# Antibody variants against a carboxylase subunit

The target is the large subunit of 2-oxoglutarate carboxylase from Bacteroidia, or possibly one domain of it. An antibody Fv is modelled against a site made of strands and neighboring loops.

Target sequence: MEKKHQQEEYVDFVVTARKYKTLLTAKYKSRPMWHKPSAGDVVSHLPGTIIKIMVEEGQAVEAGQLLLIHEAMKMQNRVVAPISGVVVELNVKEGDKITKNHLMVKIESK

Starting heavy and light chains: VH: EVQLVQSGAEVKKPGSSVKVSCKASGYTFTDYVISWVRQAPGQGLEWMGVINLAMGIINYAQKFQGRVTITADESTSTAYMELSSLRSEDTAVYYCARRPIIRPMGLDYWGQGTLVTVSS VL: NFMLTQPHSVSESPGKTVTISCTRSSGSSTIGIVQWYQQRPGSAPTTVIYEDDKRPSGVPDRFSGSIDSSSNSASLTISGLKTEDEADYYCQSYDTSTKAYVFGGGTKLTVL

The predicted pose of the binder on its target:
Amino acid sequence: MEKKHQQEEYVDFVVTARKYKTLLTAKYKSRPMWHKPSAGDVVSHLPGTIIKIMVEEGQAVEAGQLLLIHEAMKMQNRVVAPISGVVVELNVKEGDKITKNHLMVKIESK
Amino acid sequence: EVQLVQSGAEVKKPGSSVKVSCKASGYTFTDYVISWVRQAPGQGLEWMGVINLAMGIINYAQKFQGRVTITADESTSTAYMELSSLRSEDTAVYYCARRPIIRPMGLDYWGQGTLVTVSS
Amino acid sequence: NFMLTQPHSVSESPGKTVTISCTRSSGSSTIGIVQWYQQRPGSAPTTVIYEDDKRPSGVPDRFSGSIDSSSNSASLTISGLKTEDEADYYCQSYDTSTKAYVFGGGTKLTVL
């Protein structure tokens, strides 16, 4: 596993959801927008396809750790953890075609 | 040394419940999640669910949703699996197994297994 | 839910090489991260491969794993077969949509 020293991607996150608190409300839209953006939100920057997922929900990860491979514009992109923490939401599966600004993974620091 | 020691074999009647314990030692209990996996005689492995005590997360396989309850007691380093409304097809060896929270190594250590026999 | 399909049994002579396949069935999703477990009769399973191709400490380097994304499959290869390798072998992957582990049906390896 390639380990990468990654600056926190705080400014790239726009939407957060508390996975733990919203399990019972999965049918209903959460209102994450009234909370400030979380540094652990991993959001797609381009539409594309999820090729492979390297992590499980509930797994601890380190900043820079590979989370998934996203294919956009015929290039495979390594999507890495912006912070160290625990994967509290995994909102994609292999083969998914996703739009821009899709929250793929949510990491909460411990 | 790491150990996951499970409670002894049980014989149960249809419609009853069973609760299997899994006592962990030799490692920091909250650094690992505990999964439960069963194996019917002559059959393969079937995942039942997991408890991530550090995050307070419990997930169940859909087949067992509503019949299985997985808990853990950090003070005794013991995980439990309770299966209710038992049927003869629930006869199996039930394993607890751990996975590191920080690394996707799969289920790196397994308990010895607990035979549960469901018969009328 | 998806299924992982393995051959029911394989056999080979001591000293030879065997490959056990594990193919993800149905759906448009590709095979994800795969683990392999060895289970000797009467014993709990033990991990022989994790994260597709990595060996835990104590597992001989004659055990190797690989992924073929184009065929949506994983393989466990055991070279230099020994009689002690006779066991059941299971692949396992993680279903991200259900947040559940999925095991293959298992392969009985006989070393003749």

All structures are computed, as is every verdict on whether binding rises, falls or holds; nothing is measured. Numbering is sequential along each chain, and antibody residues are marked heavy or light. Each variant is compared with its parent, the best design so far.

## 1. Heavy I102T/L107Y

What do these CDR-H3 mutations do to the starting design?

Computed binding stays about level, so the parent remains. Heavy I102 rests against target A60, whereas threonine only grazes target Q59 and A60. Heavy position 107 makes no lasting contact either way. The antibody shifts, and light Y94 and T96 lose hydrogen bonds to the target backbone.

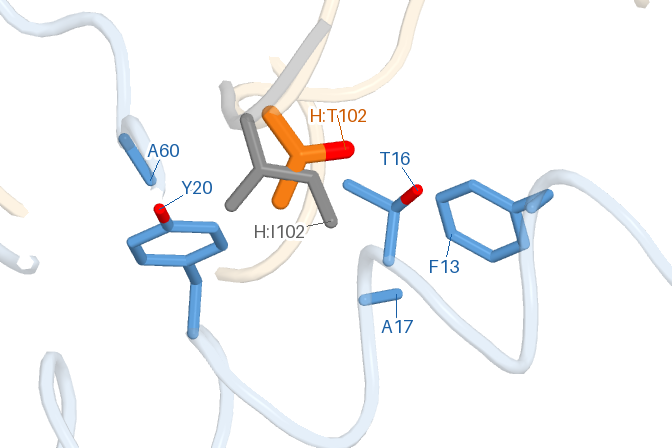
Heavy I102T, with the old binder laid onto the new pose: old side chain gray, new orange, and target F13, T16, A17, Y20 and A60 blue. Throughout, dashed lines are the polar contacts of just the one model drawn; the text counts only contacts that most of the models share.

## 2. Heavy M55Y/light Y94R

How does binding respond when one chain gains a tyrosine and the other loses one?

It is predicted to be about the same, and neither mutation is kept. Heavy Y55 retains methionine's contact with target V86 and adds G58. Light R94 still lies against target E56, but its hydrogen bond moves from the backbone of target E57 to that of V55. The pose shifts, with gains and losses elsewhere that may cancel.

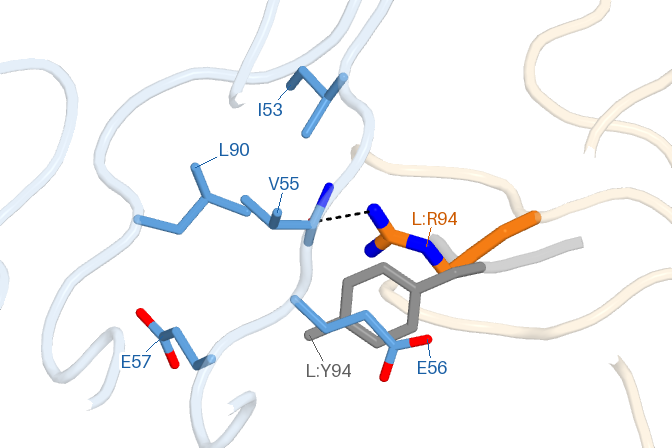
Light Y94R beside target I53, V55, E56, E57 and L90.

## 3. Light K54S/Y101F

What follows from removing a charge and a tyrosine hydroxyl?

This variant is predicted to bind much more weakly and is dropped. In the parent, light Y101 touches and hydrogen-bonds to target E56, while light K54 has no steady partner. The missing hydroxyl is the likelier cause, but the mutations come together and the variant cannot be placed reliably.

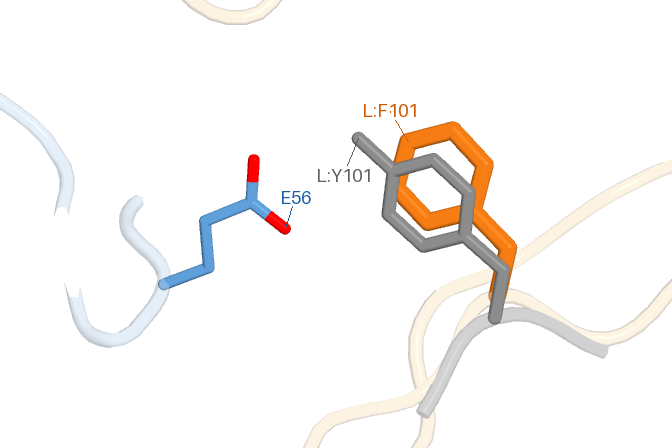
Light Y101F with target E56.

## 4. Heavy N52Q

Does lengthening this amide side chain matter?

Predicted binding hardly changes, and the parent stays. Glutamine hydrogen-bonds to the backbone of target G58 just as asparagine does, and a shift in pose may absorb the extra length.

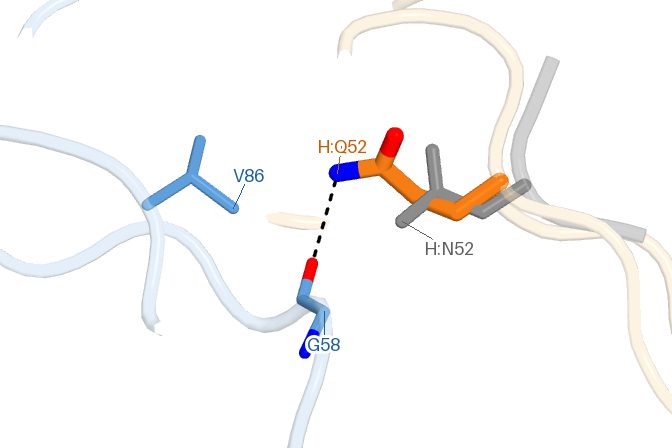
Heavy N52Q near target G58 and V86.

## 5. Light I33M/Y94H

How do methionine and histidine fare here?

They are computed to be roughly neutral together and are not retained. Light M33 covers target M54 as isoleucine does, preserving a hydrophobic pairing. Light H94 stays against target E56 but lacks tyrosine's bond to the E57 backbone. The pose shifts, and light T96 loses its bond to target V92, apparently at little net cost.

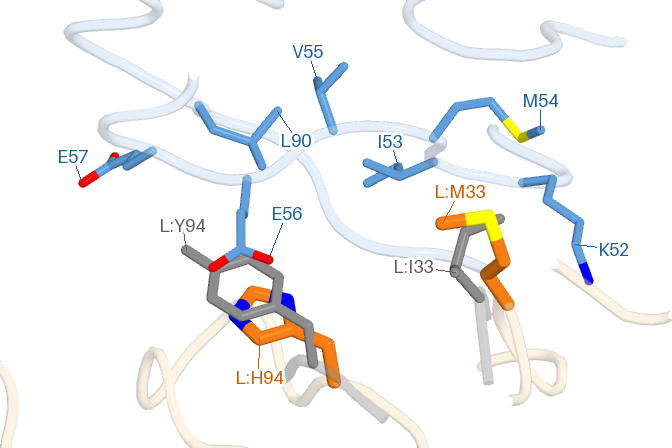
Light I33M/Y94H among target K52 through E57 and L90.

## 6. Light T30S/D52T

What comes of these exchanges between small polar residues?

Computed binding goes down, so the parent stands. There, light T30 hydrogen-bonds to the backbone of target I51, and light D52 forms a salt bridge with target K52. Serine keeps a hydroxyl, whereas threonine cannot replace aspartate's charge. That suggests the lost bridge is responsible, although the variant's pose is uncertain.

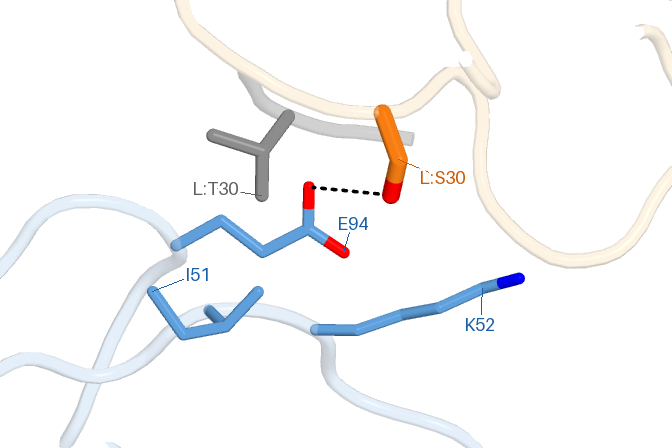
Light T30S with target I51, K52 and E94.

## 7. Heavy N52H/light T96I

What happens when both of these hydrogen-bonding side chains are replaced?

The variant is expected to be a comparable binder, leaving the parent in place. Heavy H52 loses asparagine's bond to target G58 and merely brushes the surface. Light I96 gives up threonine's bond to target V92 but still nestles against target I53, L90 and K93 in a shifted pose. Neither bond seems essential.

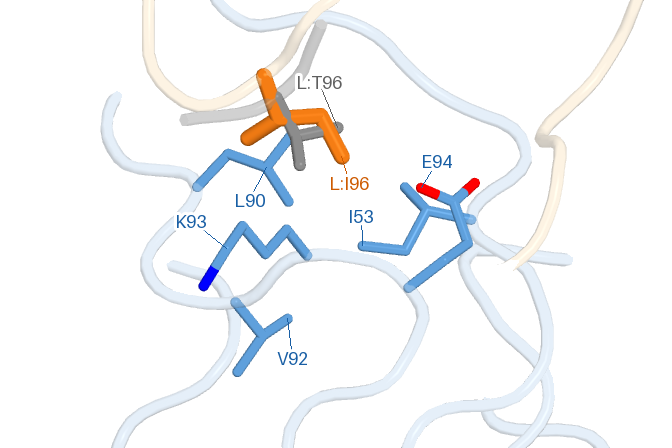
Light T96I beside target I53, L90, V92, K93 and E94.

## 8. Heavy G56R/light I31V

What is the effect of adding an arginine and trimming an isoleucine?

The variant is predicted to bind more tightly and becomes the parent. Heavy position 56 has no stable target contact before or after, and light position 31 only skims target K52 in both. The contacts do not explain the gain.

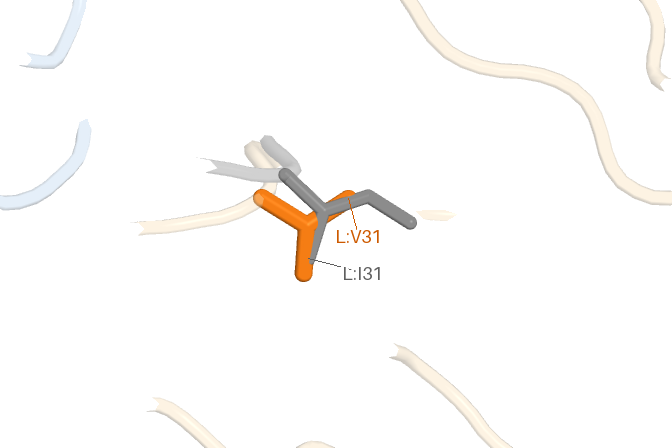
Light I31V, with no target residue near enough to draw.

## 9. Light K99A/Y101M

How does CDR-L3 do with nonpolar residues at these positions?

Computed binding falls sharply, and the pair is discarded. The parent's light K99 forms a salt bridge with target E57, and light Y101 hydrogen-bonds to target E56. Alanine and methionine cannot offer those interactions, probably leaving the acidic loop poorly matched. No dependable pose emerges to confirm this.

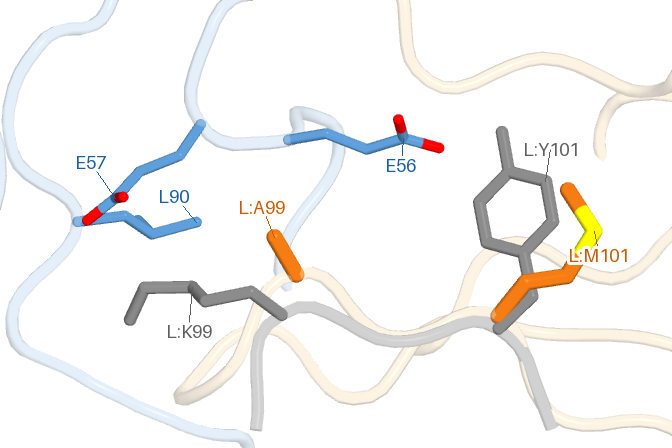
Light K99A/Y101M laid onto the earlier design's pose, with target E56, E57 and L90.

## 10. Heavy I102T

What does this threonine do alone, on the current parent?

It is computed to be favorable and is carried forward. Isoleucine here only grazes target Q59 and A60, whereas heavy T102 makes a backbone hydrogen bond to Q59. Heavy P104 also gains packing against target M54 and V55, suggesting a better-seated loop. The neutral result in variant 1 involves a different parent and an accompanying mutation, so context appears to matter.

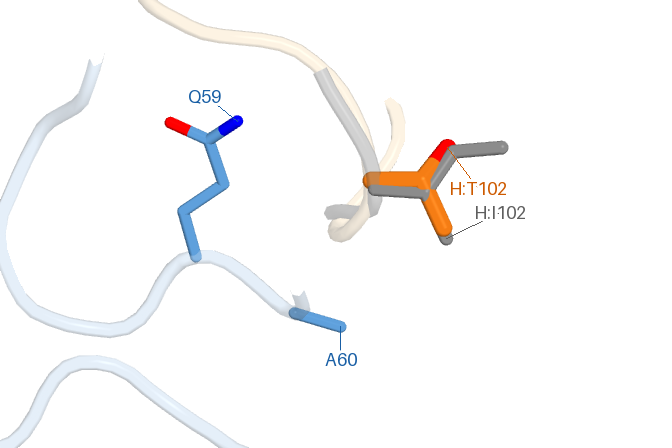
Heavy I102T next to target Q59 and A60.

## 11. Light G32E

What happens when glutamate replaces this CDR-L1 glycine?

A far weaker binder is expected, so glycine stays. Light G32 sits just within reach of target K52 and E94. Glutamate might crowd the site, repel target E94 or strain the antibody loop, but the model gives no trustworthy pose to distinguish these.

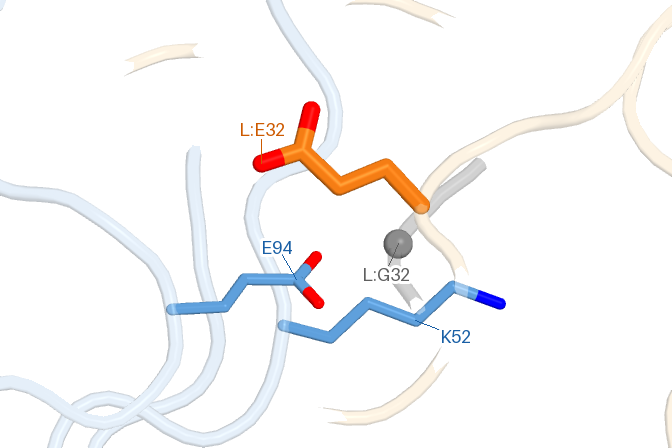
Light G32E with target K52 and E94.

## 12. Heavy P104Y/light D52Y

How does the interface respond to a new tyrosine on each chain?

The pair is computed to be highly unfavorable and is set aside. In the parent, heavy P104 fits against target M54, V55 and Q59, and light D52 pairs with target K52. Bulky rings plausibly disturb that fit while removing the salt bridge. The pose is unresolved, and neither mutation can be blamed alone.

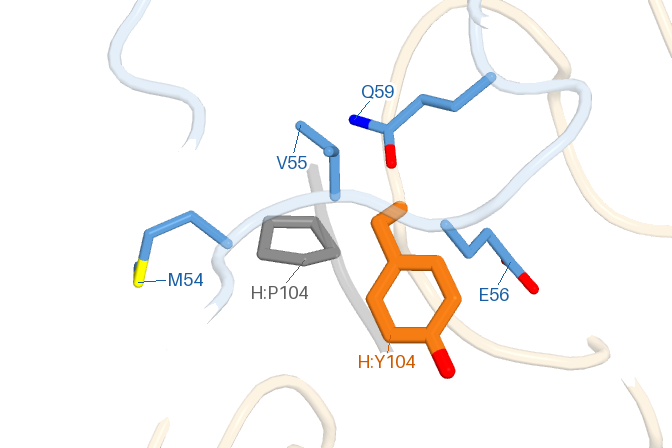
Heavy P104Y with target M54, V55, E56 and Q59.

## 13. Light S29R/Y94F

What results from adding a charge to CDR-L1 and removing a hydroxyl from CDR-L3?

Predicted binding drops steeply, and the parent is retained. Light S29 touches target E94, while arginine instead meets target I51 and forms a salt bridge with E71. Light F94 loses the bond to the target E57 backbone and most contact with E56. Histidine also loses that bond in variant 5 without a net penalty, so the cause may lie with the arginine or with lost packing, including heavy P104 against target V55.

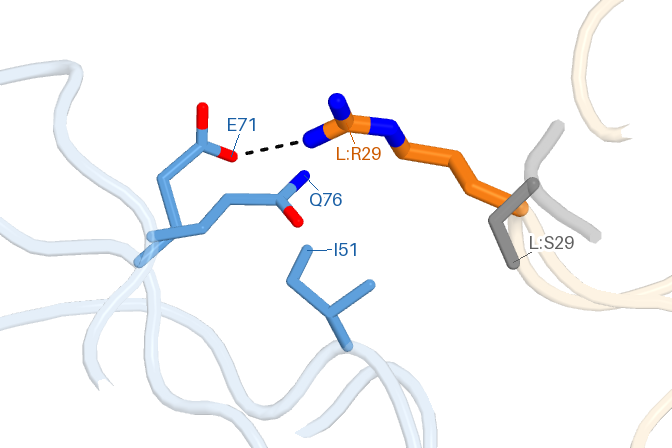
Light S29R, with the old binder laid onto the new pose, near target I51, E71 and Q76.

## 14. Light I33W

What does a larger hydrophobic side chain do here?

The variant is predicted to bind far more weakly and is not kept. Tryptophan preserves the contact with target M54 and adds a hydrogen bond to its backbone. However, heavy P104 trades target M54 and V55 for E56, and heavy R99 loses its packing against E56. The large ring seems to displace CDR-H3, unlike the slimmer methionine in variant 5.

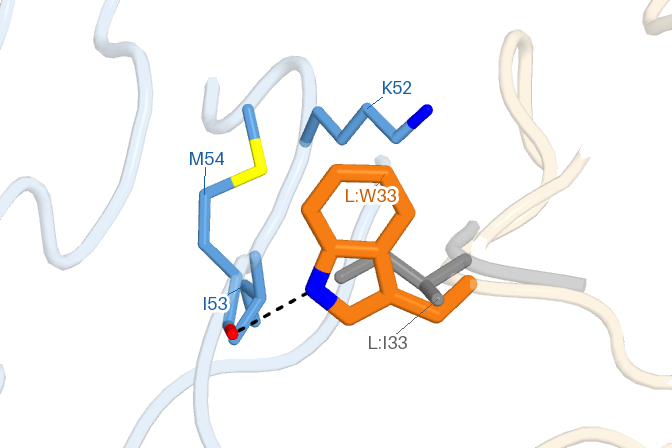
Light I33W beside target K52, I53 and M54.

## 15. Heavy R99S/light G32P

How do serine and proline compare with arginine and glycine?

Computed binding goes down a long way, so both are dropped. Heavy S99 loses arginine's salt bridge and packing with target E56, and heavy P104 again leaves target M54 and V55. Light P32, like glycine, scarcely meets target K52 and E94. The lost bridge is a plausible cause, though proline may also distort its loop.

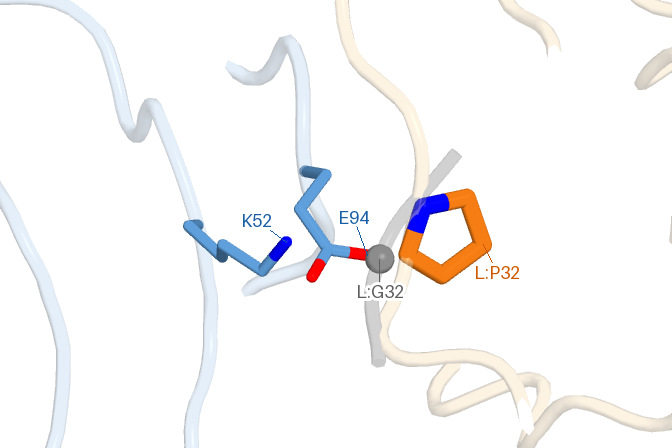
Light G32P near target K52 and E94.

## 16. Heavy L107Y/light Y94R

What do these previously seen mutations do together?

This variant is expected to be a stronger binder, and both are kept. Light R94 exchanges tyrosine's contacts with target E56 and E57 for hydrogen bonds to the backbone of target I53 and V55, a good use of arginine's reach and donor groups. Light T96 gains contact with target E94, while heavy position 107 still has no steady partner. Arginine may drive the gain, but it is never tested alone, and variant 2 shows no net benefit with it.

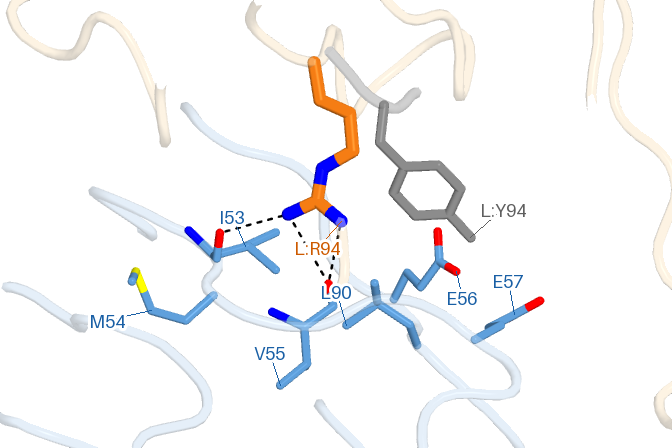
Light Y94R among target I53 through E57 and L90.

## The resulting design

Variant 16 is the best overall and is predicted to bind much more tightly than the start. It carries heavy G56R/I102T/L107Y and light I31V/Y94R.

Final sequences: VH: EVQLVQSGAEVKKPGSSVKVSCKASGYTFTDYVISWVRQAPGQGLEWMGVINLAMRIINYAQKFQGRVTITADESTSTAYMELSSLRSEDTAVYYCARRPITRPMGYDYWGQGTLVTVSS VL: NFMLTQPHSVSESPGKTVTISCTRSSGSSTVGIVQWYQQRPGSAPTTVIYEDDKRPSGVPDRFSGSIDSSSNSASLTISGLKTEDEADYYCQSRDTSTKAYVFGGGTKLTVL

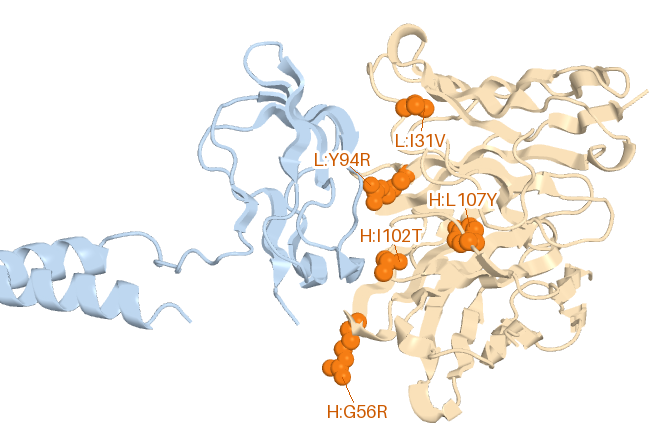
The whole final complex, with the target pale blue, the antibody pale orange and side chains that differ from the start as orange spheres.

## What this target wants

The predictions favor polar partners for the target's charges: heavy R99 and the hydroxyl of light Y101 for target E56, light K99 for target E57, and acidic light D52 for target K52. The evidence for each comes from paired mutations.

Around target M54 and V55, they favor compact nonpolar residues, namely heavy P104 and light I33, with threonine nearby at heavy 102. In the final design, light R94 supplies hydrogen bonds to the target backbone. Heavy 52 and 55 and light 96 appear more tolerant.

The predictions argue against stripping the charged residues of their partners, replacing light G32, or crowding target M54 with large rings, even when the ring brings a new hydrogen bond.